Scientist: The target is an ArsR-family transcriptional regulator from Pseudonocardiaceae: MATSGRTDVAPVRAVRTLESDEHAAQLFKALADPVRIRLVRLVRTAANGEECFCGLSTEFDMPQPSLSHHLSVLVKAGVLSRERRGTWSWYRVCPEAWQALSAILEPGGLLVRRPATEPDSCR

The starting binder is an antibody Fv: VH: EVQLVESGGGLVQPGGSLRLSCAASGFSVSVYLMNWVRQAPGKGLEWVSYIDGIYGDIYYADSVKGRFTISRDNAKNSLYLQMNSLRAEDTAVYYCARLEFTKKPNGEILRKMYWGQGTLVTVSS VL: DIVMTQSPLSLPVTPGEPASISCRSSQSLLLSKGLQMLDWYLQKPGQSPQLLIYLASKRFSGVPDRFSGSGSGTDFTLKISRVEAEDVGVYYCMQTSDFITFGQGTRLEIK

Backbone model:
């Protein structure tokens, strides 16, 4: 027995995982920098899905204020979350931002295949 | 070159108030983790408080929480410690300090606290 | 808070002999990438603290090579291979893994 209605129409991962065109643009702008792409990759691939400023700073040859600025741009855009633990900020990738971007980029969204697996959600 | 110059120390009675200042040069206080560290006469070092550069997070040691207030004025490039309800045990040399963790241009990782010369606070009847 | 315990608290040394100072933390000072957030400072009489060793084992520029640091996790050691008169002062370990705390200090004196 064929399930004609369900096989003909895939569920739309609605653009409503994005709050507005302005929010989507802010996410893409925050990611439109090679340093910030690398920062997200380093955090995403870190043990337990989180990384401190200490670990991130070992990977870049730049002054502390410059690296802090890049991280603040990602936090302000909602790409990363920040948690202060004593003298160190710890960063995690926000799954909500990733879900919003993938909803635009998935098949049936705009033009991009769905990512395989996403990290834990932001709080 | 990094320079930190504390001022405002002096003699004050128990229960009194005093405001310490730290004038910074060679860097911006708005982007580094800035600290107050104290040392009672003949005793060891004790961290008092810090303010984070970009995010502005503020923390205090339990011994001073509720009585001391750290602040900064980015336009004057200065760090402050407002000390209220002073006690004899607050008698110390107070250091302004910048804590750094950075990769230098030559690729070497540096972790260093930069210290001022200190200013003496004496709390005595 | 992380408690830092130094030993000995008083260390009289004959010039030319080695010295060793222990620092123990109540919690691991290890952060990401193998970073051990333990630094050693020397406070000479009448001076502000000056950096000797950072990240457990790295010697700061200009510090003589008779100074060395080692250890990981909760146990750290500062060694001076041959004590000189200029080494007199109080040695502090400082942790910055979680807030900032200092050991009690070790007073090194020439006997």
């Amino acid at each position: 027995m064929a399930t004609s209605g369900r096989t003909d129409v895939a569920p739309v991962r609605a653009v409503r995982t994005l709050e507005s065109d302005e929010h989507a643009a802010q996410l893409f702008k925050a990611l439109a920098d090679p340093v910030r792409i690398r920062l997200v990759r380093l955090v995403r691939t870190a043990a337990n899905g989180e990384e401190c400023f200490c670990g991130l700073s070992t990977e870049f040859d730049m002054p502390q204020p410059s690296l802090s600025h890049h991280l603040s741009v990602l936090v302000k855009a909602g790409v990363l979350s920040r948690e202060r633990r004593g003298t160190w900020s710890w960063y995690r990738v926000c799954p909500e931002a990733w879900q919003a971007l993938s909803a635009i980029l998935e098949p049936g969204g705009l033009l991009v295949r769905r990512p395989a697996t996403e990290p834990d959600s932001c709080r | 070159e990094v320079q930190l110059v504390e001022s405002g120390g002096g003699l004050v009675q128990p229960g009194g108030s005093l405001r310490l200042s730290c004038a910074a040069s060679g860097f911006s206080v708005s982007v580094y983790l800035m600290n107050w560290v104290r040392q009672a006469p003949g005793k060891g070092l004790e961290w008092v408080s810090y303010i984070d550069g970009i995010y502005g997070d503020i923390y205090y040691a339990d011994s001073v929480k509720g009585r001391f207030t750290i602040s900064r004025d980015n336009a004057k490039n200065s760090l402050y410690l407002q000390m209220n309800s002073l006690r004899a045990e607050d008698t110390a040399v107070y250091y302004c300090a910048r804590l750094e963790f950075t990769k230098k241009p030559n690729g070497e990782i540096l972790r260093k606290m930069y210290w001022g010369q200190g200013t003496l606070v004496t709390v005595s009847s | 808070d992380i408690v830092m315990t130094q030993s000995p608290l008083s260390l009289p040394v004959t010039p030319g002999e080695p010295a060793s100072i222990s620092c123990r933390s109540s919690q691991s000072l290890l952060l990401s990438k193998g970073l051990q957030m333990l630094d050693w400072y020397l406070q000479k009489p009448g001076q502000s603290p000056q950096l000797l060793i950072y990240l457990a084992s790295k010697r700061f520029s200009g510090v003589p090579d008779r100074f060395s640091g080692s250890g990981s996790g909760t146990d750290f050691t500062l060694k001076i291979s041959r004590v000189e008169a200029e080494d007199v002062g109080v040695y502090y370990c400082m942790q910055t893994s979680d807030f900032i705390t200092f050991g009690q200090g070790t007073r090194l004196e020439i006997k």

Where do they meet?

Colleague: The structures and binding outcomes here all come from a model, and none is a measurement. Numbering is sequential along each chain, with HC for the binder's heavy chain and LC for its light chain. The site includes two target helices, around Cys54 and Gln64, and a hairpin from Arg82 to Tyr91. HC CDR2 faces the hairpin's arginines, LC CDR3 meets its tip at Gly86 and Thr87, and HC CDR3 and LC CDR1 gather around Cys54 and Trp88.

Scientist: Call the best design so far the template. What's the verdict on LC D98S?

Colleague: Neutral, with predicted binding about unchanged. LC Asp98 only grazes the target's Arg85 and Gly86, and serine grazes just Gly86. The acid forms no salt bridge with that arginine, so there is probably little to lose. The template stays.

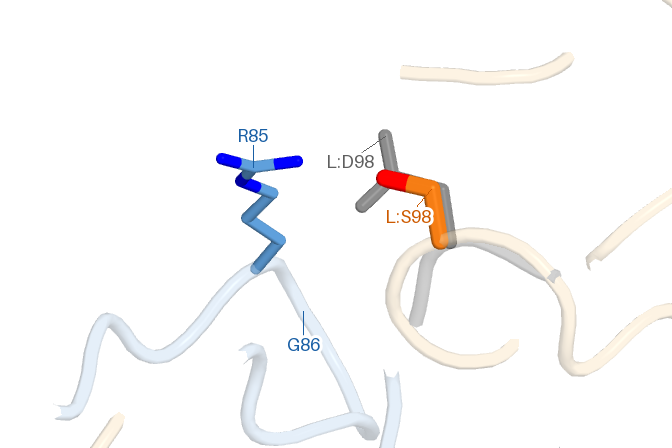
LC D98S beside the target's Arg85 and Gly86, with the old side chain gray, the new one orange and target residues blue. These views use one predicted model apiece and draw its polar contacts as dashes; the discussion ignores those that don't recur across predictions.

Scientist: Is binding stronger or weaker with LC L31R?

Colleague: Much weaker, by prediction. LC Leu31 rests against the target's Cys54 and Trp88, and with arginine the model finds no reliable binding arrangement. A long, charged side chain plausibly fits this nonpolar patch poorly, so leucine stays.

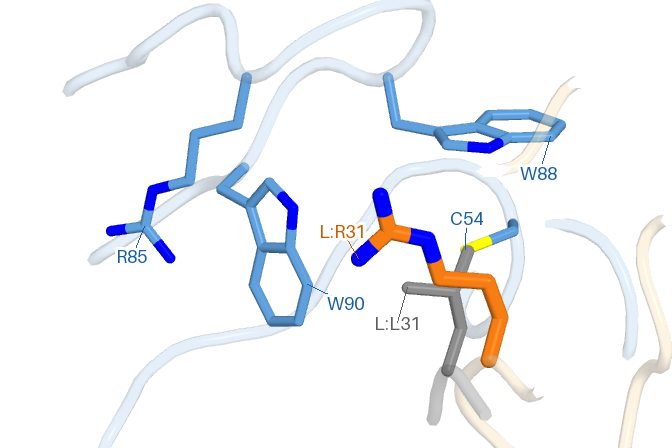
LC L31R with the target's Cys54, Arg85, Trp88 and Trp90.

Scientist: Does the HC K103F mutant lose or gain affinity against the template?

Colleague: It loses a lot of predicted affinity. HC Lys103 lies against the target's Asp61, whereas the mutant can't be placed on the target with confidence. A rigid ring may not fit where a flexible chain does, though without a trustworthy structure that is only an inference. The replacement is dropped.

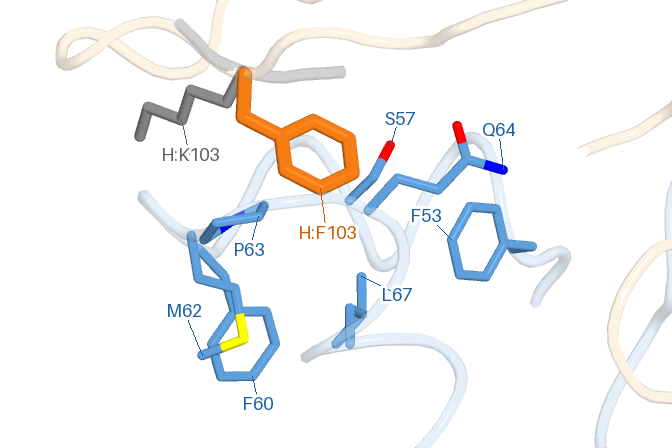
HC K103F with target residues including Phe53, Ser57, Phe60, Met62 and Leu67.

Scientist: Does HC Y50S + LC M37L make it a weaker binder?

Colleague: Yes, a weaker one in the model. HC Tyr50 hydrogen-bonds to the backbone of the target's Gly86 and Thr87 and leans on Thr87, while serine makes no lasting contact. LC Leu37 touches the target's Trp88 as methionine does. A new salt bridge from HC Asp52 to the target's Arg82 doesn't make up the loss. The shortened HC side chain is the likelier cause, but the two aren't separated, and neither is kept.

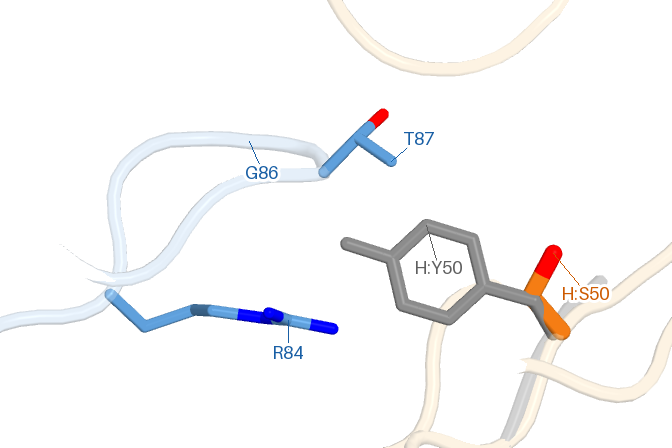
HC Y50S with the target's Arg84, Gly86 and Thr87.

Scientist: Is complex formation favoured or disfavoured by HC Y55A + HC T102G?

Colleague: Disfavoured, the prediction says. HC Tyr55 covers the target's Ser72 and Arg82, and alanine hardly reaches Arg82. Glycine gives up HC Thr102's hydrogen bond to the backbone of the target's Gln64. HC Asp57 also loses its salt bridge to the target's Arg84. Both replacements strip away contacts, so either could be responsible, and the template stands.

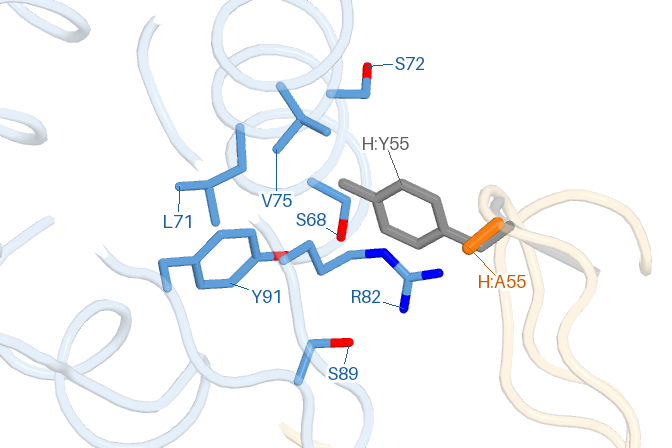
HC Y55A with target residues including Ser72, Val75 and Arg82.

Scientist: What's the verdict on HC Y32F + LC S97P?

Colleague: Neutral, with computed binding much the same. HC Phe32 sits on the target's Gln64 and Pro65 just as tyrosine does, suggesting the hydroxyl is dispensable. LC Pro97, like serine, only skims the hairpin tip. Elsewhere, HC Lys103 gains a salt bridge to the target's Asp61, while LC Thr96 loses its backbone bond to Trp88. Such shifts may cancel, and neither replacement is adopted.

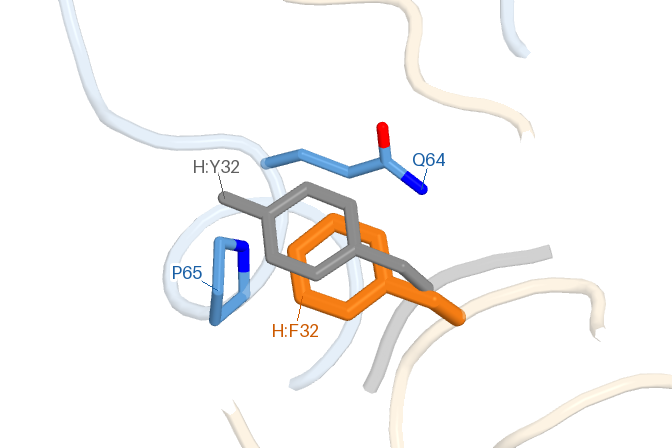
HC Y32F with the target's Gln64 and Pro65.

Scientist: Stronger or weaker for HC F101Q?

Colleague: Neither; the predictions are about equal. HC Phe101 nestles among the target's Cys54, Ser57 and Trp88. Glutamine still touches Trp88, but hydrogen-bonds to Ser57 and the Cys54 backbone. Both keep a main-chain bond to the target's Gln64. Polar bonds seem able to substitute for some of the ring's packing. Phenylalanine stays in the template.

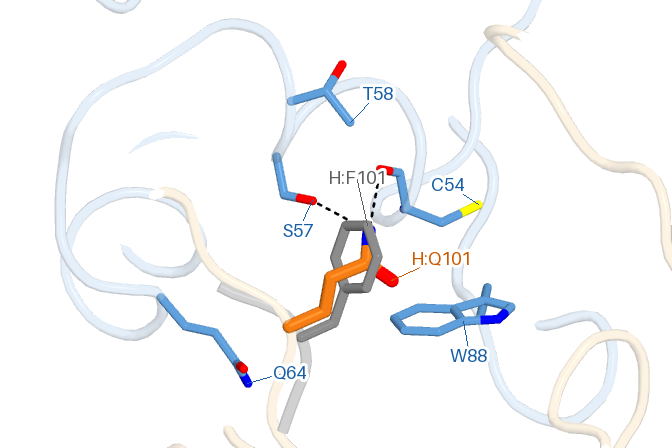
HC F101Q with the target's Cys54, Ser57, Thr58, Gln64 and Trp88.

Scientist: Does HC Y32L + HC Y55W + HC E100N + HC R111M lose or gain affinity?

Colleague: It gains predicted affinity and becomes the template. HC Trp55 keeps tyrosine's contacts with the target's Ser72 and Arg82, and its larger ring also reaches Val75. HC Leu32 still lies on the target's Gln64 and Pro65, and HC Asn100 brushes Gln64 as glutamate does. HC Met111 touches the target's Trp88 more lightly than arginine. The wider nonpolar coverage by tryptophan is an appealing explanation, but four simultaneous changes leave the credit unassigned.

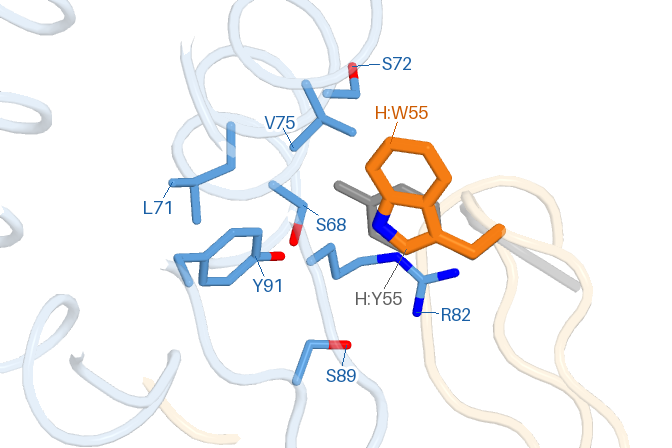
HC Y55W with target residues including Ser72, Val75 and Arg82.

Scientist: Would HC Y50F + HC D57H weaken binding?

Colleague: Yes, it's predicted to be far weaker, and no dependable complex emerges. In the template, HC Tyr50 hydrogen-bonds to the backbone of the target's Gly86, and HC Asp57 forms salt bridges with Arg82 and Arg84. Phenylalanine lacks the hydroxyl and histidine lacks the negative charge, so the hairpin probably loses two polar anchors at once. Both replacements are discarded.

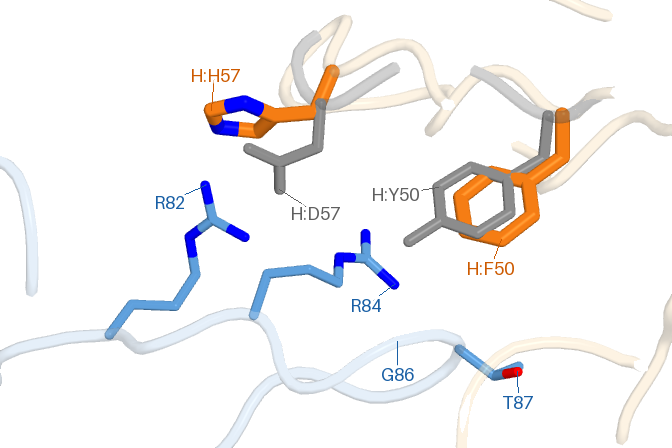
HC Y50F + HC D57H with the target's Arg82, Arg84, Gly86 and Thr87.

Scientist: Does HC L99Y + LC F99S favour or disfavour the complex?

Colleague: It disfavours the modelled complex. HC Tyr99 meets the target's Trp88, as leucine does. LC Ser99 keeps the backbone bond to the target's Thr87 but loses phenylalanine's contact with Gly86, and LC Leu35 lets go of Thr58. Glycine leaves the main chain exposed for a ring to lie on, so uncovering it may be costly, though the bulkier HC tyrosine could contribute too. The template is unchanged.

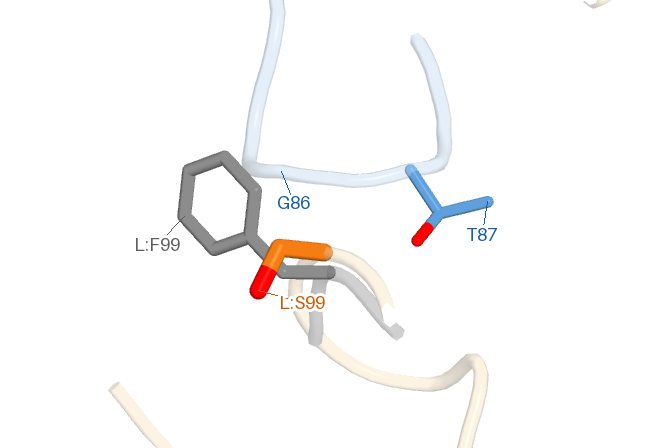
LC F99S with the target's Gly86 and Thr87.

Scientist: What's the verdict on the reversion HC L32Y?

Colleague: Favourable: predicted binding improves, and this is the new template. Both side chains contact the target's Gln64 and Pro65, so local contacts don't explain it, although aromatic rings often stack well on proline. Farther off, HC Tyr50 now packs against the target's Arg84 and hydrogen-bonds to it. The result suggests the earlier four-replacement mutant improves despite its leucine here.

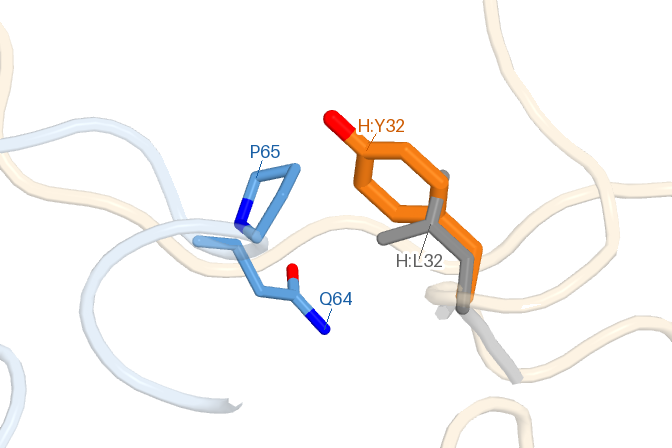
HC L32Y with the target's Gln64 and Pro65.

Scientist: Is the LC T96Y mutant stronger or weaker?

Colleague: Neither; it's computed to bind about equally. LC residue 96 hydrogen-bonds to the target's Thr87 and Trp88 through its own backbone, which tyrosine does as readily as threonine. That probably explains the tolerance. LC Met37 picks up a contact with the target's Cys54 without evident benefit, and threonine stays.

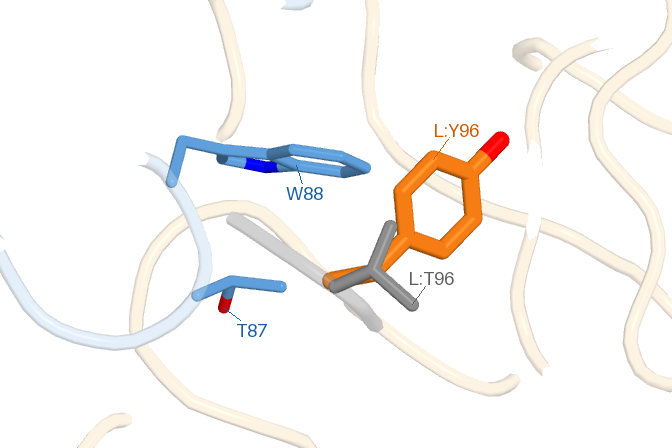
LC T96Y with the target's Thr87 and Trp88.

Scientist: Is affinity lost or gained with HC D57L + HC Y59K?

Colleague: Lost, and by a wide predicted margin. HC Leu57 still touches the target's Arg84 but cannot replace aspartate's salt bridges to Arg82 and Arg84. HC Lys59 loses tyrosine's faint contact with Arg84. Removing an acid and adding a base beside two arginines is likely poor electrostatics, even with HC Asp52 now bridging to Arg82. Neither is carried forward.

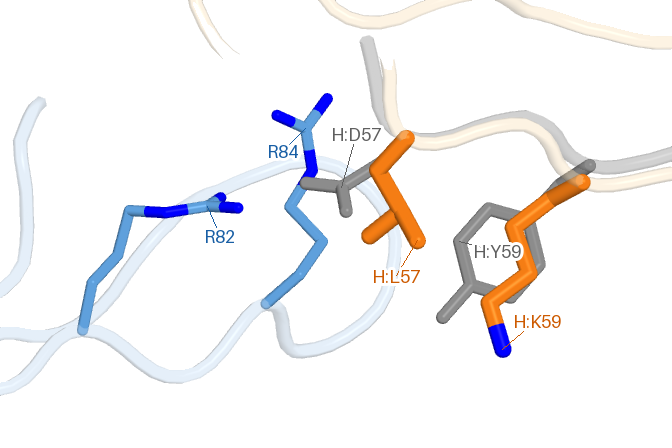
HC D57L + HC Y59K with the target's Arg82 and Arg84.

Scientist: Does HC F101L + HC P105V + LC S32R + LC L35V make a weaker binder?

Colleague: Yes, much weaker in the model. HC Leu101 keeps the target's Cys54, Trp88 and Gln64 but loses Ser57 and Thr58. HC Val105 loses proline's light touch on Asp61, and LC Val35 loses leucine's hold on Cys54 and Thr58. LC Arg32 turns a hydrogen bond to the target's Glu51 into a salt bridge, yet neighbouring LC Lys33 loses its bridge to Glu59. The grip on this helix appears to loosen, with no single replacement clearly to blame. The template stays.

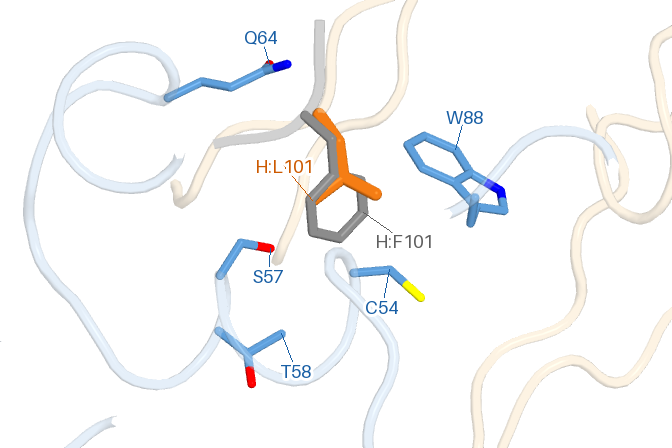
HC F101L with the target's Cys54, Ser57, Thr58, Gln64 and Trp88.

Scientist: Is complex formation favoured or disfavoured by HC F101L + HC K103M?

Colleague: Favoured, by prediction, and this mutant becomes the template. HC Leu101 trades the target's Thr58 for Phe53, keeping Cys54, Ser57, Trp88 and the main-chain bond to Gln64. HC Lys103 hydrogen-bonds to the Thr58 backbone in the previous template, whereas methionine settles among Ser57, Phe60, Asp61, Met62 and Leu67. A flexible, uncharged chain may enter this largely nonpolar hollow where phenylalanine's rigid ring struggles. Leucine might make room for it, but only the pair can be credited.

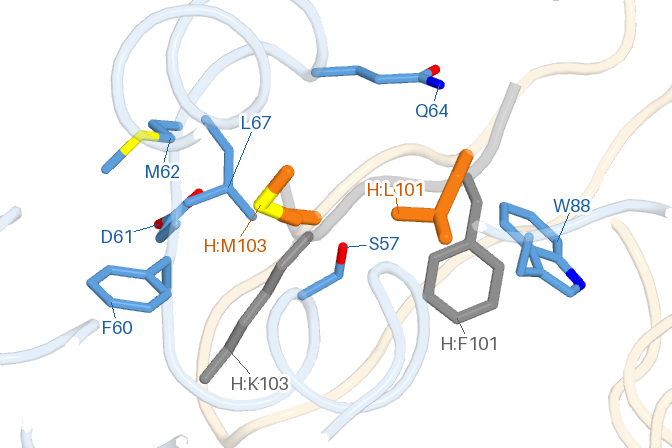
HC F101L + HC K103M with target residues including Ser57, Phe60, Met62, Leu67 and Trp88.

Scientist: What's the verdict on HC Y32A + HC D57N + HC G107L + LC T96V?

Colleague: Very unfavourable, with far weaker predicted binding. HC Ala32 loses contact with the target's Gln64 and Pro65. HC Asn57 offers a hydrogen bond to Arg82 in place of two salt bridges, and HC Tyr50 slips off Arg84 and loses its packing on Gly86. HC Leu107 reaches the target's Glu59 and Phe60, and LC Val96 preserves the backbone bonds, but these apparently cannot offset the losses. None is kept.

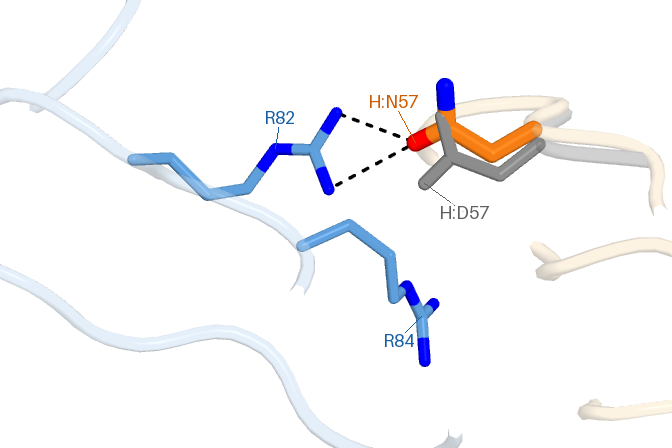
HC D57N with the target's Arg82 and Arg84.

Scientist: Which design comes out best overall?

Colleague: The one carrying HC Y55W + HC E100N + HC F101L + HC K103M + HC R111M, with the LC unchanged. It has a confidently modelled interface and is predicted to bind far better than the start: VH: EVQLVESGGGLVQPGGSLRLSCAASGFSVSVYLMNWVRQAPGKGLEWVSYIDGIWGDIYYADSVKGRFTISRDNAKNSLYLQMNSLRAEDTAVYYCARLNLTMKPNGEILMKMYWGQGTLVTVSS VL: DIVMTQSPLSLPVTPGEPASISCRSSQSLLLSKGLQMLDWYLQKPGQSPQLLIYLASKRFSGVPDRFSGSGSGTDFTLKISRVEAEDVGVYYCMQTSDFITFGQGTRLEIK

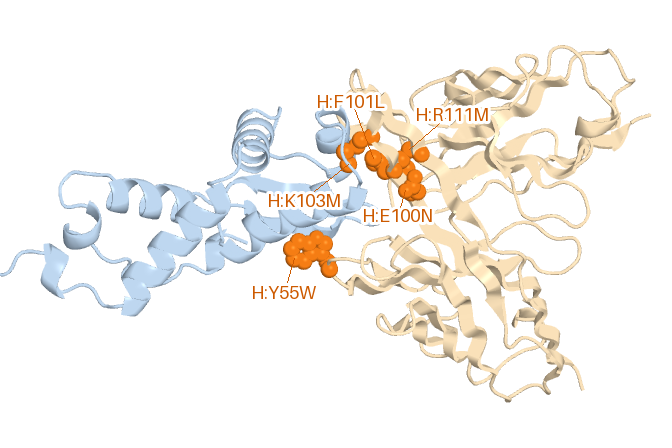
The whole final complex, with the target pale blue, the binder pale orange and side chains that differ from the start as orange spheres.

Scientist: So what does this target want from a binder?

Colleague: At the hairpin, the predictions favour aspartate at HC 57 facing the target's Arg82 and Arg84, and tyrosine at HC 50 bonding to Arg84 and the Gly86 backbone. They favour aromatics at HC 55 over Ser72 and Val75, at HC 32 over Pro65, and at LC 99 over Gly86. Between the helices, they favour leucine at HC 101 paired with methionine at HC 103, with leucines at LC 31 and 35 covering Cys54. Much of this rests on combined replacements. LC 96 and 98 look tolerant.

The predictions argue against arginine at LC 31, phenylalanine at HC 103, shrinking the interface aromatics to alanine or serine, and removing the acid at HC 57, since every mutant without it fares far worse.